The target is an ABM domain-containing protein from Actinomycetes.

Target sequence: MRATWLKVVPDQLSRSLEFYRSSVLPELEQLDGFCSASLMVDHPACRRAVACSTFDSMDAMARNRDRATELRSRRVRELGAEVIDVAEFELAIAHLRVPELV

Starting minibinder sequence: SREYLELEIPYPSEDGAPVEVRVLEKSDDVADVSAERHRDFIEVVLELEDGSLRPIFLPLLDDGGSARVLISYPAPSQ

A model of the two together, with the target as the first chain:
């Protein structure tokens, strides 16, 4: 999982969500090994956000890091948001609630 | 195909506490949504209409509030 912590401008939330849905998500879906994306915004203040992307392996996440960095830099500039931090996590999946049926 | 969920998730202060989820909007292929707080993250589990489960992991924000979460995932697992 790659997580990006953002400081956002509250009066642009609706625009930011629409831009995320229409422009950011399609680009994230092109990243190698993409599994899911989420955008979390603190409510009701809407001053902070966290964007997360999950990938099918640590290798896939490493392969797409440079492209993901380029996309993030452009999107942050376009929205006037500020990146606070970026971190990558290996998910320890042995105790997830998803059953291993097959 | 891409699927969208919009959730409102209050952040409880206790590890392992069930998280009450308010679903604001979900795609038709999602049958149920549940969440649980773990020590270092929130786990959201999507139950799809075909019975499959999809875990989504959210980092913790600061305490004391709630979050509005937009989740997108591709059509089911590989």
């Amino acid at each position: 999982m790659r997580a990006t912590w953002l400081k956002v401008v509250p009066d642009q939330l609706s625009r930011s969500l629409e831009f995320y849905r229409s422009s950011v998500l399609p680009e994230l879906e092109q990243l190698d090994g993409f599994c899911s994306a989420s955008l979390m915004v603190d409510h009701p203040a809407c001053r902070r956000a966290v964007a997360c992307s999950t990938f099918d392996s640590m290798d896939a996440m490493a392969r797409n890091r440079d492209r993901a960095t380029e996309l993030r830099s452009r999107r942050v500039r376009e929205l006037g948001a500020e990146v606070i931090d970026v971190a990558e996590f290996e998910l320890a999946i042995a105790h997830l609630r998803v059953p291993e049926l097959v | 195909s891409r699927e969208y969920l919009e959730l409102e998730i209050p952040y409880p202060s206790e590890d392992g506490a069930p998280v009450e989820v308010r679903v604001l909007e979900k795609s038709d292929d999602v049958a149920d949504v549940s969440a649980e707080r773990h020590r270092d993250f929130i786990e959201v589990v999507l139950e799809l209409e075909d019975g499959s489960l999809r875990p989504i992991f959210l980092p913790l924000l600061d305490d004391g509030g709630s979050a509005r979460v937009l989740i997108s995932y591709p059509a089911p697992s590989q």

All structures and binding outcomes described here are computational predictions, and none has been measured.

With S66Q in place, the binder is predicted to bind about as well as the starting design. Position 66, in the binder's sixth strand, forms a backbone hydrogen bond with target His43 as either serine or glutamine, which may explain the tolerance. New hydrogen bonds from binder Glu8 to target His43 and binder Ser72 to target Glu29 bring no evident benefit. The starting design remains the running best.

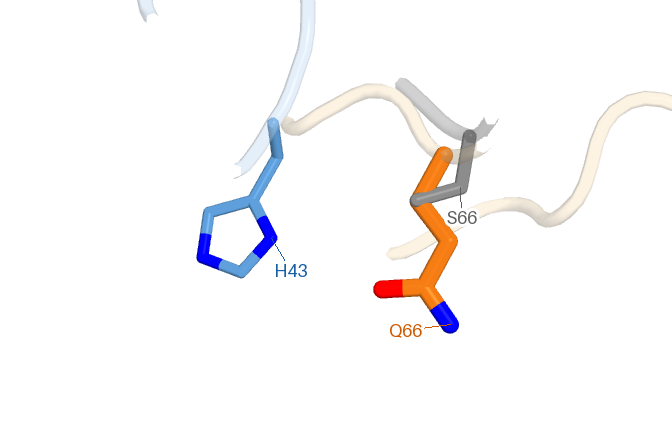
S66Q beside target His43, with the old side chain in gray, the new one in orange and target residues in blue. In every panel, a dashed line is a polar contact in that particular model; the text counts only contacts that most of the models share.

In silico, E36A+P59A+R68L+L70F should lower affinity sharply. The variant cannot be placed reliably on the target. Before mutation, binder Glu36 forms a salt bridge with target Arg97, and the loop residue Pro59 rests against target Trp5, Met40, Val50 and Cys52. Binder Arg68 and Leu70 pair through their backbones with target Val41 and Leu39. The damage cannot be assigned to any one mutation, and all are discarded.

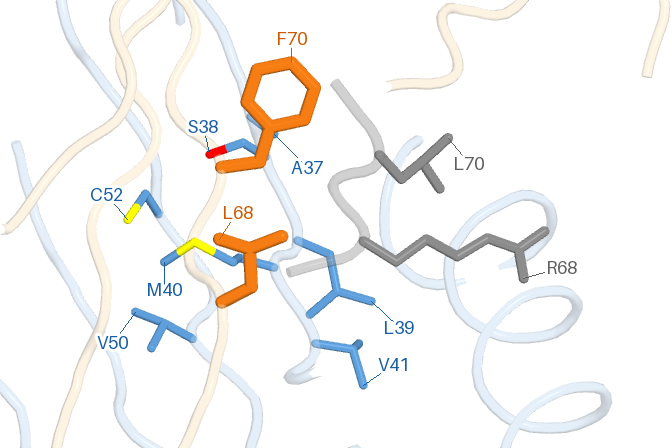
L70F and R68L, overlaid on the earlier pose, near target Ala37 to Val41.

The predicted outcome for S72Y, compared with the running best, is a gain. In the binder's sixth strand, Ser72 touches target Leu25 and shares a backbone hydrogen bond with target Ala37. Tyrosine keeps both, reaches target Tyr20 and Arg21, and hydrogen-bonds to the latter. Its ring probably covers helix surface that serine is too small to bury. Binder Leu60 also gains a backbone hydrogen bond to target Trp5, while binder Glu6 loses its salt bridge to target Arg21. S72Y is carried forward.

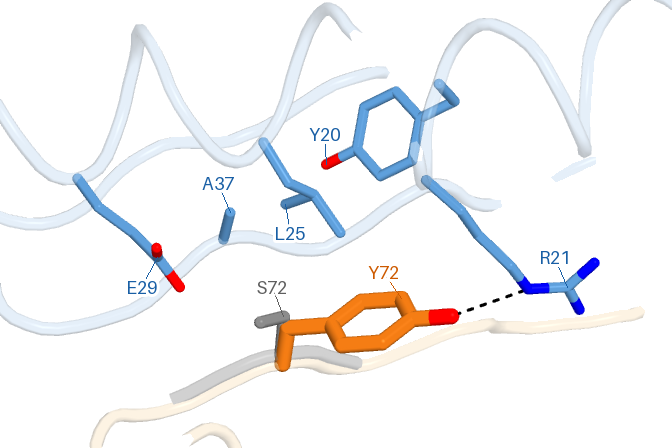
S72Y with target Tyr20, Arg21, Leu25, Glu29 and Ala37.

After Y11V+I71F+P74V, the binder is expected to bind more loosely. Binder Val11 gives up the tyrosine's marginal contact with target Met40, but Phe71 settles against target Ser36 and Ala37. Binder Val74 retains target Phe34, reaches Glu29 and forms a backbone hydrogen bond with Cys35. Binder Leu60, however, loses its bond to target Trp5. The added contacts do not translate into a better prediction, and the variant is dropped.

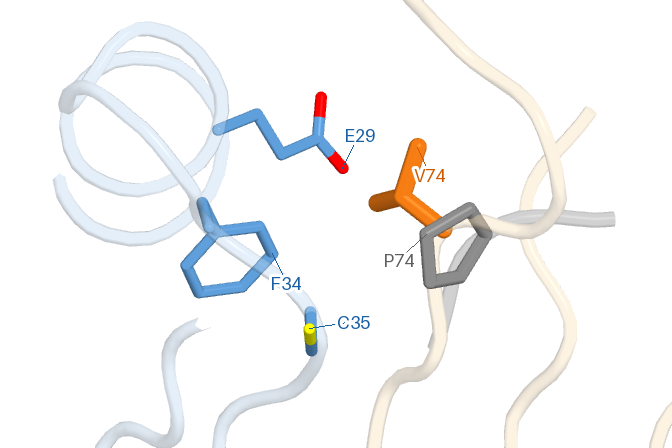
P74V with target Glu29, Phe34 and Cys35.

With E3R in place, predicted binding is essentially unchanged. Neither glutamate nor arginine at this position in the binder's first strand engages the target consistently. The running best keeps Glu3.

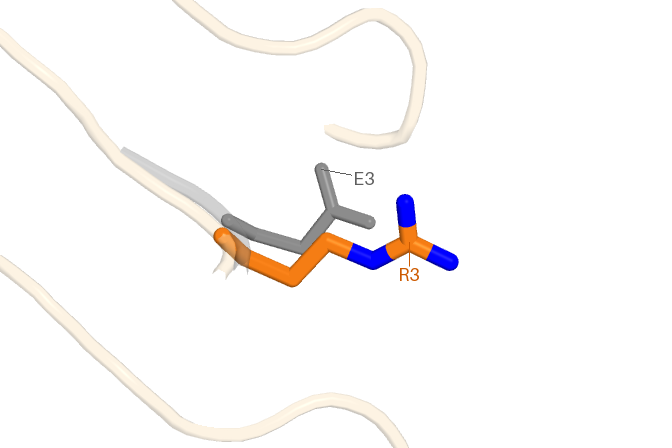
E3R, with no target residue close enough to be drawn.

Modelling suggests that E8S+F57L+A67S+I71T should weaken binding severely. No dependable arrangement of the complex emerges. In the running best, binder Glu8 hydrogen-bonds to target His43, Phe57 lies against target Leu91 and Ala94, Ala67 meets target Met40, and Ile71 grazes target Ala37 and Ser38. Smaller or more polar side chains may erode this largely nonpolar contact, although their effects are not separated. None is kept.

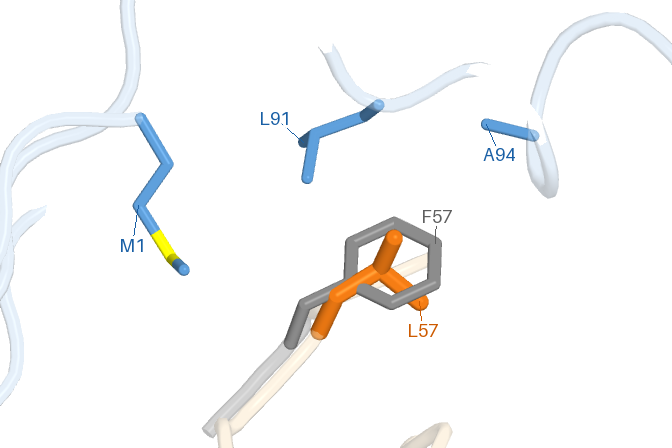
F57L, overlaid on the earlier pose, with target Met1, Leu91 and Ala94.

For L58I+P59G+D62F+A67L, the computed outcome is a large loss. The binding mode becomes uncertain. Binder Leu58 and Ala67 originally contact target Met40, Pro59 sits against target Met1, Trp5, Val50 and Cys52, and Asp62 forms a salt bridge with target Arg48. Glycine could loosen the binder's loop, and phenylalanine cannot supply the charge, but either explanation is an inference. The set is rejected.

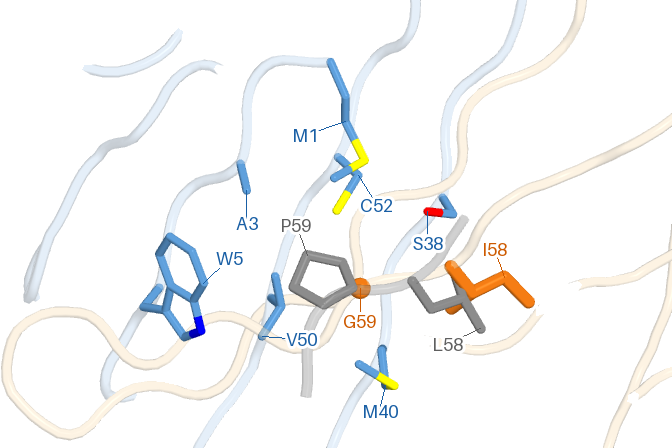
P59G and L58I, overlaid on the earlier pose, near target Trp5, Met40, Val50 and Cys52.

After P59A+D62P+L70E+Y72D, the binder is predicted to bind far more loosely. It again lacks a well-defined position on the target. The mutations shrink binder residue 59 and remove the charge facing target Arg48. They also put carboxylates where binder Leu70 and Tyr72 lie against the target helix bearing Arg21 and Leu25, which plausibly makes burial costly. The running best stands.

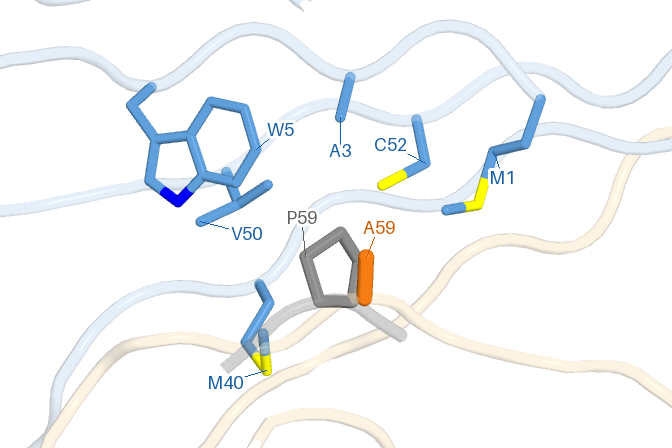
P59A, overlaid on the earlier pose, near target Met1, Trp5, Val50 and Cys52.

With P59W in place, the binder is expected to bind worse. Like the binder's proline, tryptophan touches target Met1 and Trp5, but it exchanges Val50 and Cys52 for Phe89. Binder Leu60 loses its backbone bond to target Trp5, and new contacts from binder Tyr11 to target Met40 and binder Asp63 to target Arg48 do not compensate. The indole seems too bulky for the site that the compact proline occupies, so Pro59 stays.

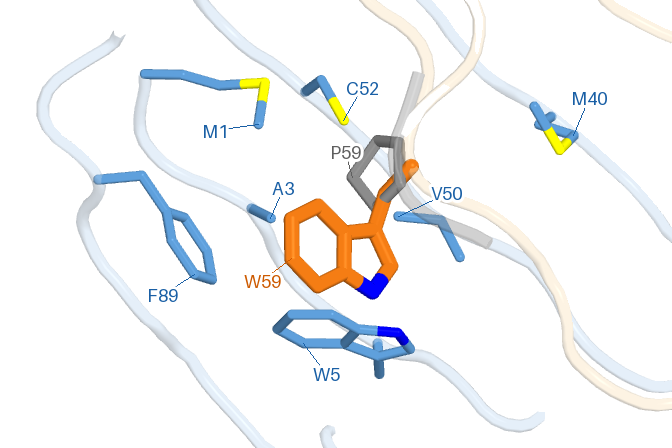
P59W with target Met1, Trp5, Val50, Cys52 and Phe89.

In silico, S27A+E36R+S66T should raise affinity. Binder positions 27 and 36 have no persistent target partner in either the running best or the variant. Binder Thr66 preserves the backbone pairing with target His43 and adds a hydrogen bond to that residue's backbone. Elsewhere, binder Tyr4 gains target Arg21 and Leu25, and binder Glu25 forms a salt bridge with target Arg21. Binder Arg2 loses target Leu25 and Glu29, and binder Tyr72 leaves target Tyr20. Threonine, which suits strands, may contribute but is not tested alone. All three mutations are carried forward.

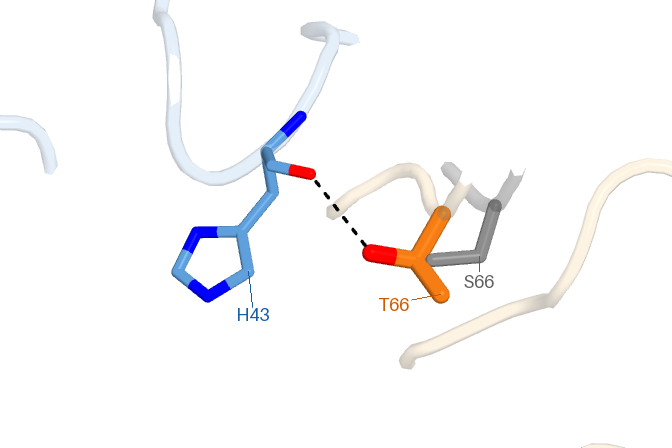
S66T beside target His43.

The predicted outcome for E3R, now applied to the updated running best, is a large loss. Binder position 3 still makes no lasting target contact. Binder Arg2 regains its salt bridge with target Glu29, while binder Tyr4 loses target Leu25. These small shifts do not explain why a previously neutral mutation now costs so much. It is not adopted.

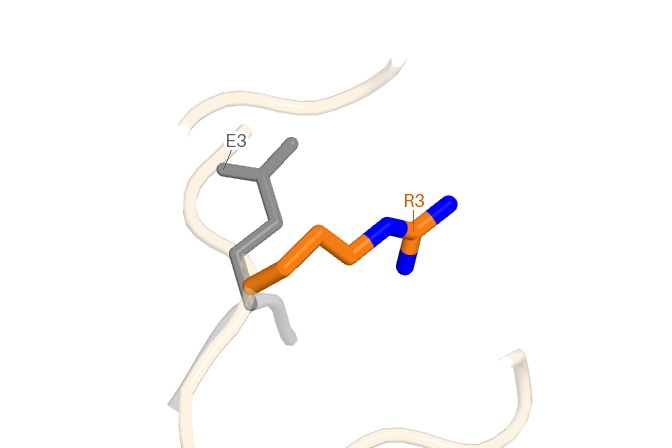
E3R, with no target residue near enough to appear.

After E6I, the binder is expected to bind much as before. In the binder's first strand, isoleucine turns a glancing contact with target Leu17 into a fuller hydrophobic one. Binder Leu70 shifts from target Arg21 to Leu17, and binder Arg68 engages target His43. The rearrangement appears to yield no net advantage, and Glu6 is retained.

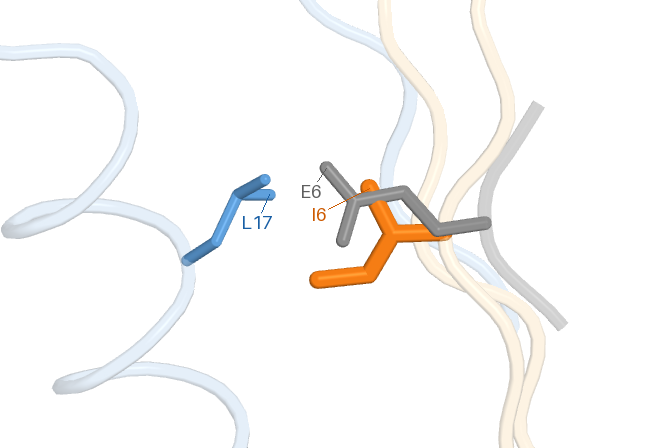
E6I beside target Leu17.

With V69M in place, the binder is predicted to bind far worse. Val69 lies in the binder's sixth strand against target Met40, between residues whose backbones pair with the target, and the variant has no trustworthy bound structure. Methionine is also hydrophobic, so the likely problem is shape: a short, beta-branched side chain may fit here and support the strand where a longer, flexible one cannot. Val69 stays.

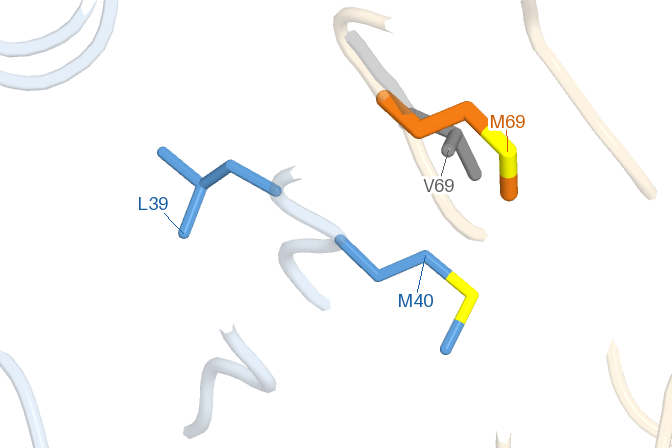
V69M, overlaid on the earlier pose, with target Leu39 and Met40.

Modelling indicates that R2Y+P18I+L48F+P76R should strengthen binding. In the binder's first strand, Arg2 has no stable partner in the running best, whereas Tyr2 lies against target Glu29 and Phe34. Binder positions 18, 48 and 76 make no regular target contact before or after. Binder Pro59 gains target Ala3, and binder Pro74 loses target Phe34. The new aromatic contact is a plausible cause, though indirect effects of the other mutations cannot be excluded. All four are carried forward.

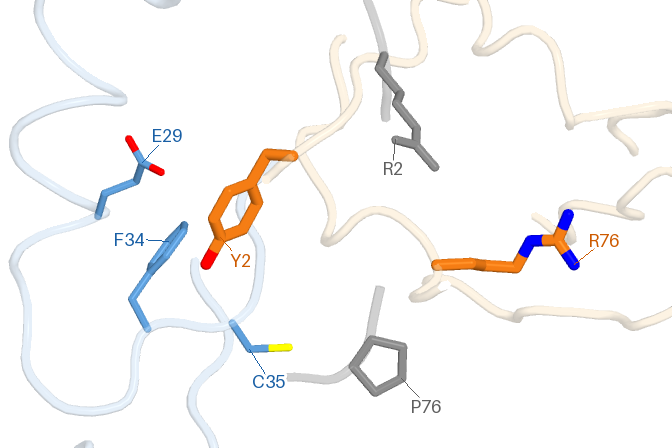
R2Y and P76R near target Glu29, Phe34 and Cys35, with the earlier binder overlaid on the new pose.

For R22F+E43Q+D62E, the computed outcome against the running best is a large loss. Binder Glu62 keeps the salt bridge that aspartate makes with target Arg48, and binder positions 22 and 43 hold no consistent target contact. An unfavorable approach between binder Asp63 and target Asp42 even disappears. The contacts do not account for the result, and the variant is set aside.

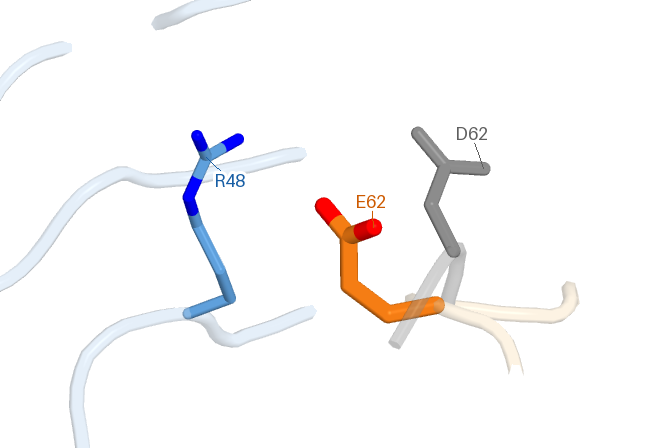
D62E beside target Arg48.

After E25D+L60V+L61D+L70T, the binder is expected to bind much more loosely. Its placement becomes unreliable. In the running best, binder Leu61 nestles among target Met40, Val41, Asp42, Arg48, Ala49 and Val50, so aspartate would bring charge into a partly hydrophobic site beside another carboxylate. The other mutations could disturb binder Glu25's salt bridge to target Arg21, Leu60's backbone bond to target Trp5, and Leu70's contact with target Tyr20 and Arg21. None is isolated or retained.

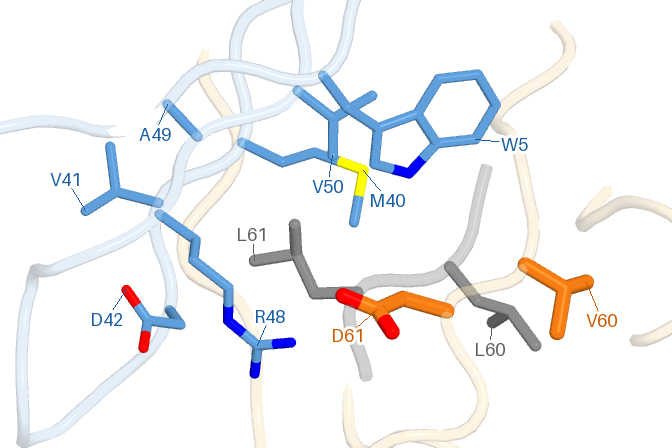
L61D and L60V near target Trp5, Met40, Asp42, Arg48 and Val50.

With L58F+R68V+V69F+Y72E in place, predicted binding is far worse. No convincing complex is obtained. Binder Leu58 and Val69 both contact target Met40, where phenylalanines may crowd each other, and binder Arg68 touches target Leu13. Binder Tyr72 by now covers target Leu25, Glu29 and Phe34 and hydrogen-bonds to Glu29, which a glutamate could instead repel. These causes cannot be distinguished, and the set is discarded.

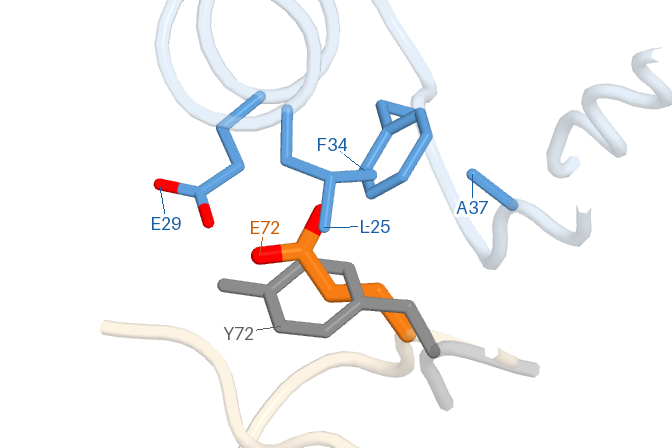
Y72E with target Leu25, Glu29, Phe34 and Ala37.

In silico, R22F should lower affinity markedly. Arg22, in the binder's second strand, has no sustained target contact, yet replacing it leaves the bound position unresolved. An effect on the binder's own fold is possible, but the contacts give no explanation. R22F could therefore account for the loss in the earlier variant containing it, without implicating D62E. Arg22 is kept.

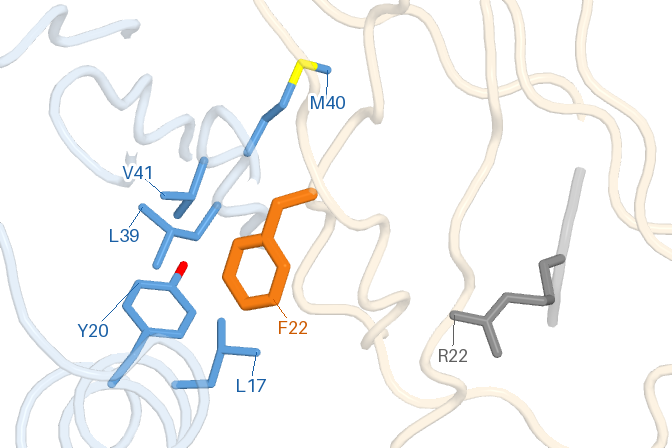
R22F, overlaid on the earlier pose, with target Leu17, Tyr20, Leu39, Met40 and Val41.

The best design overall carries R2Y+P18I+S27A+E36R+L48F+S66T+S72Y+P76R. It is predicted to bind far better than the starting design, and its interface is modelled with confidence.

Final sequence: SYEYLELEIPYPSEDGAIVEVRVLEKADDVADVSARRHRDFIEVVLEFEDGSLRPIFLPLLDDGGTARVLIYYPARSQ

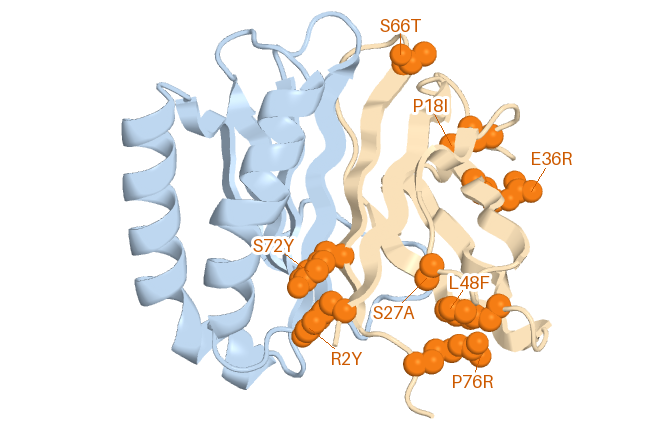
The final complex, with the target in pale blue, the binder in pale orange and side chains that differ from the start as orange spheres.

The predictions favor a binder strand whose positions 66, 68, 70 and 72 pair through the backbone with target His43, Val41, Leu39 and Ala37. Along it, they favor tyrosine at 72 against target Leu25, Glu29 and Phe34, and valine at 69 against target Met40. The best design also keeps Leu70 against target Tyr20 and Arg21. Thr66 and Tyr2 are supported only as parts of combined changes.

In the binder's loop, the predictions favor compact Pro59 against target Trp5, Val50 and Cys52. With less direct evidence, they support hydrophobic Leu58 and Leu61 around target Met40, and acidic residues at binder positions 62 and 25 facing target Arg48 and Arg21. They disfavor tryptophan at 59, methionine at 69 and combinations that place carboxylates at 61, 70 or 72. Positions without target contacts are not necessarily free to change, as R22F and E3R show, and extra contacts alone do not ensure tighter predicted binding.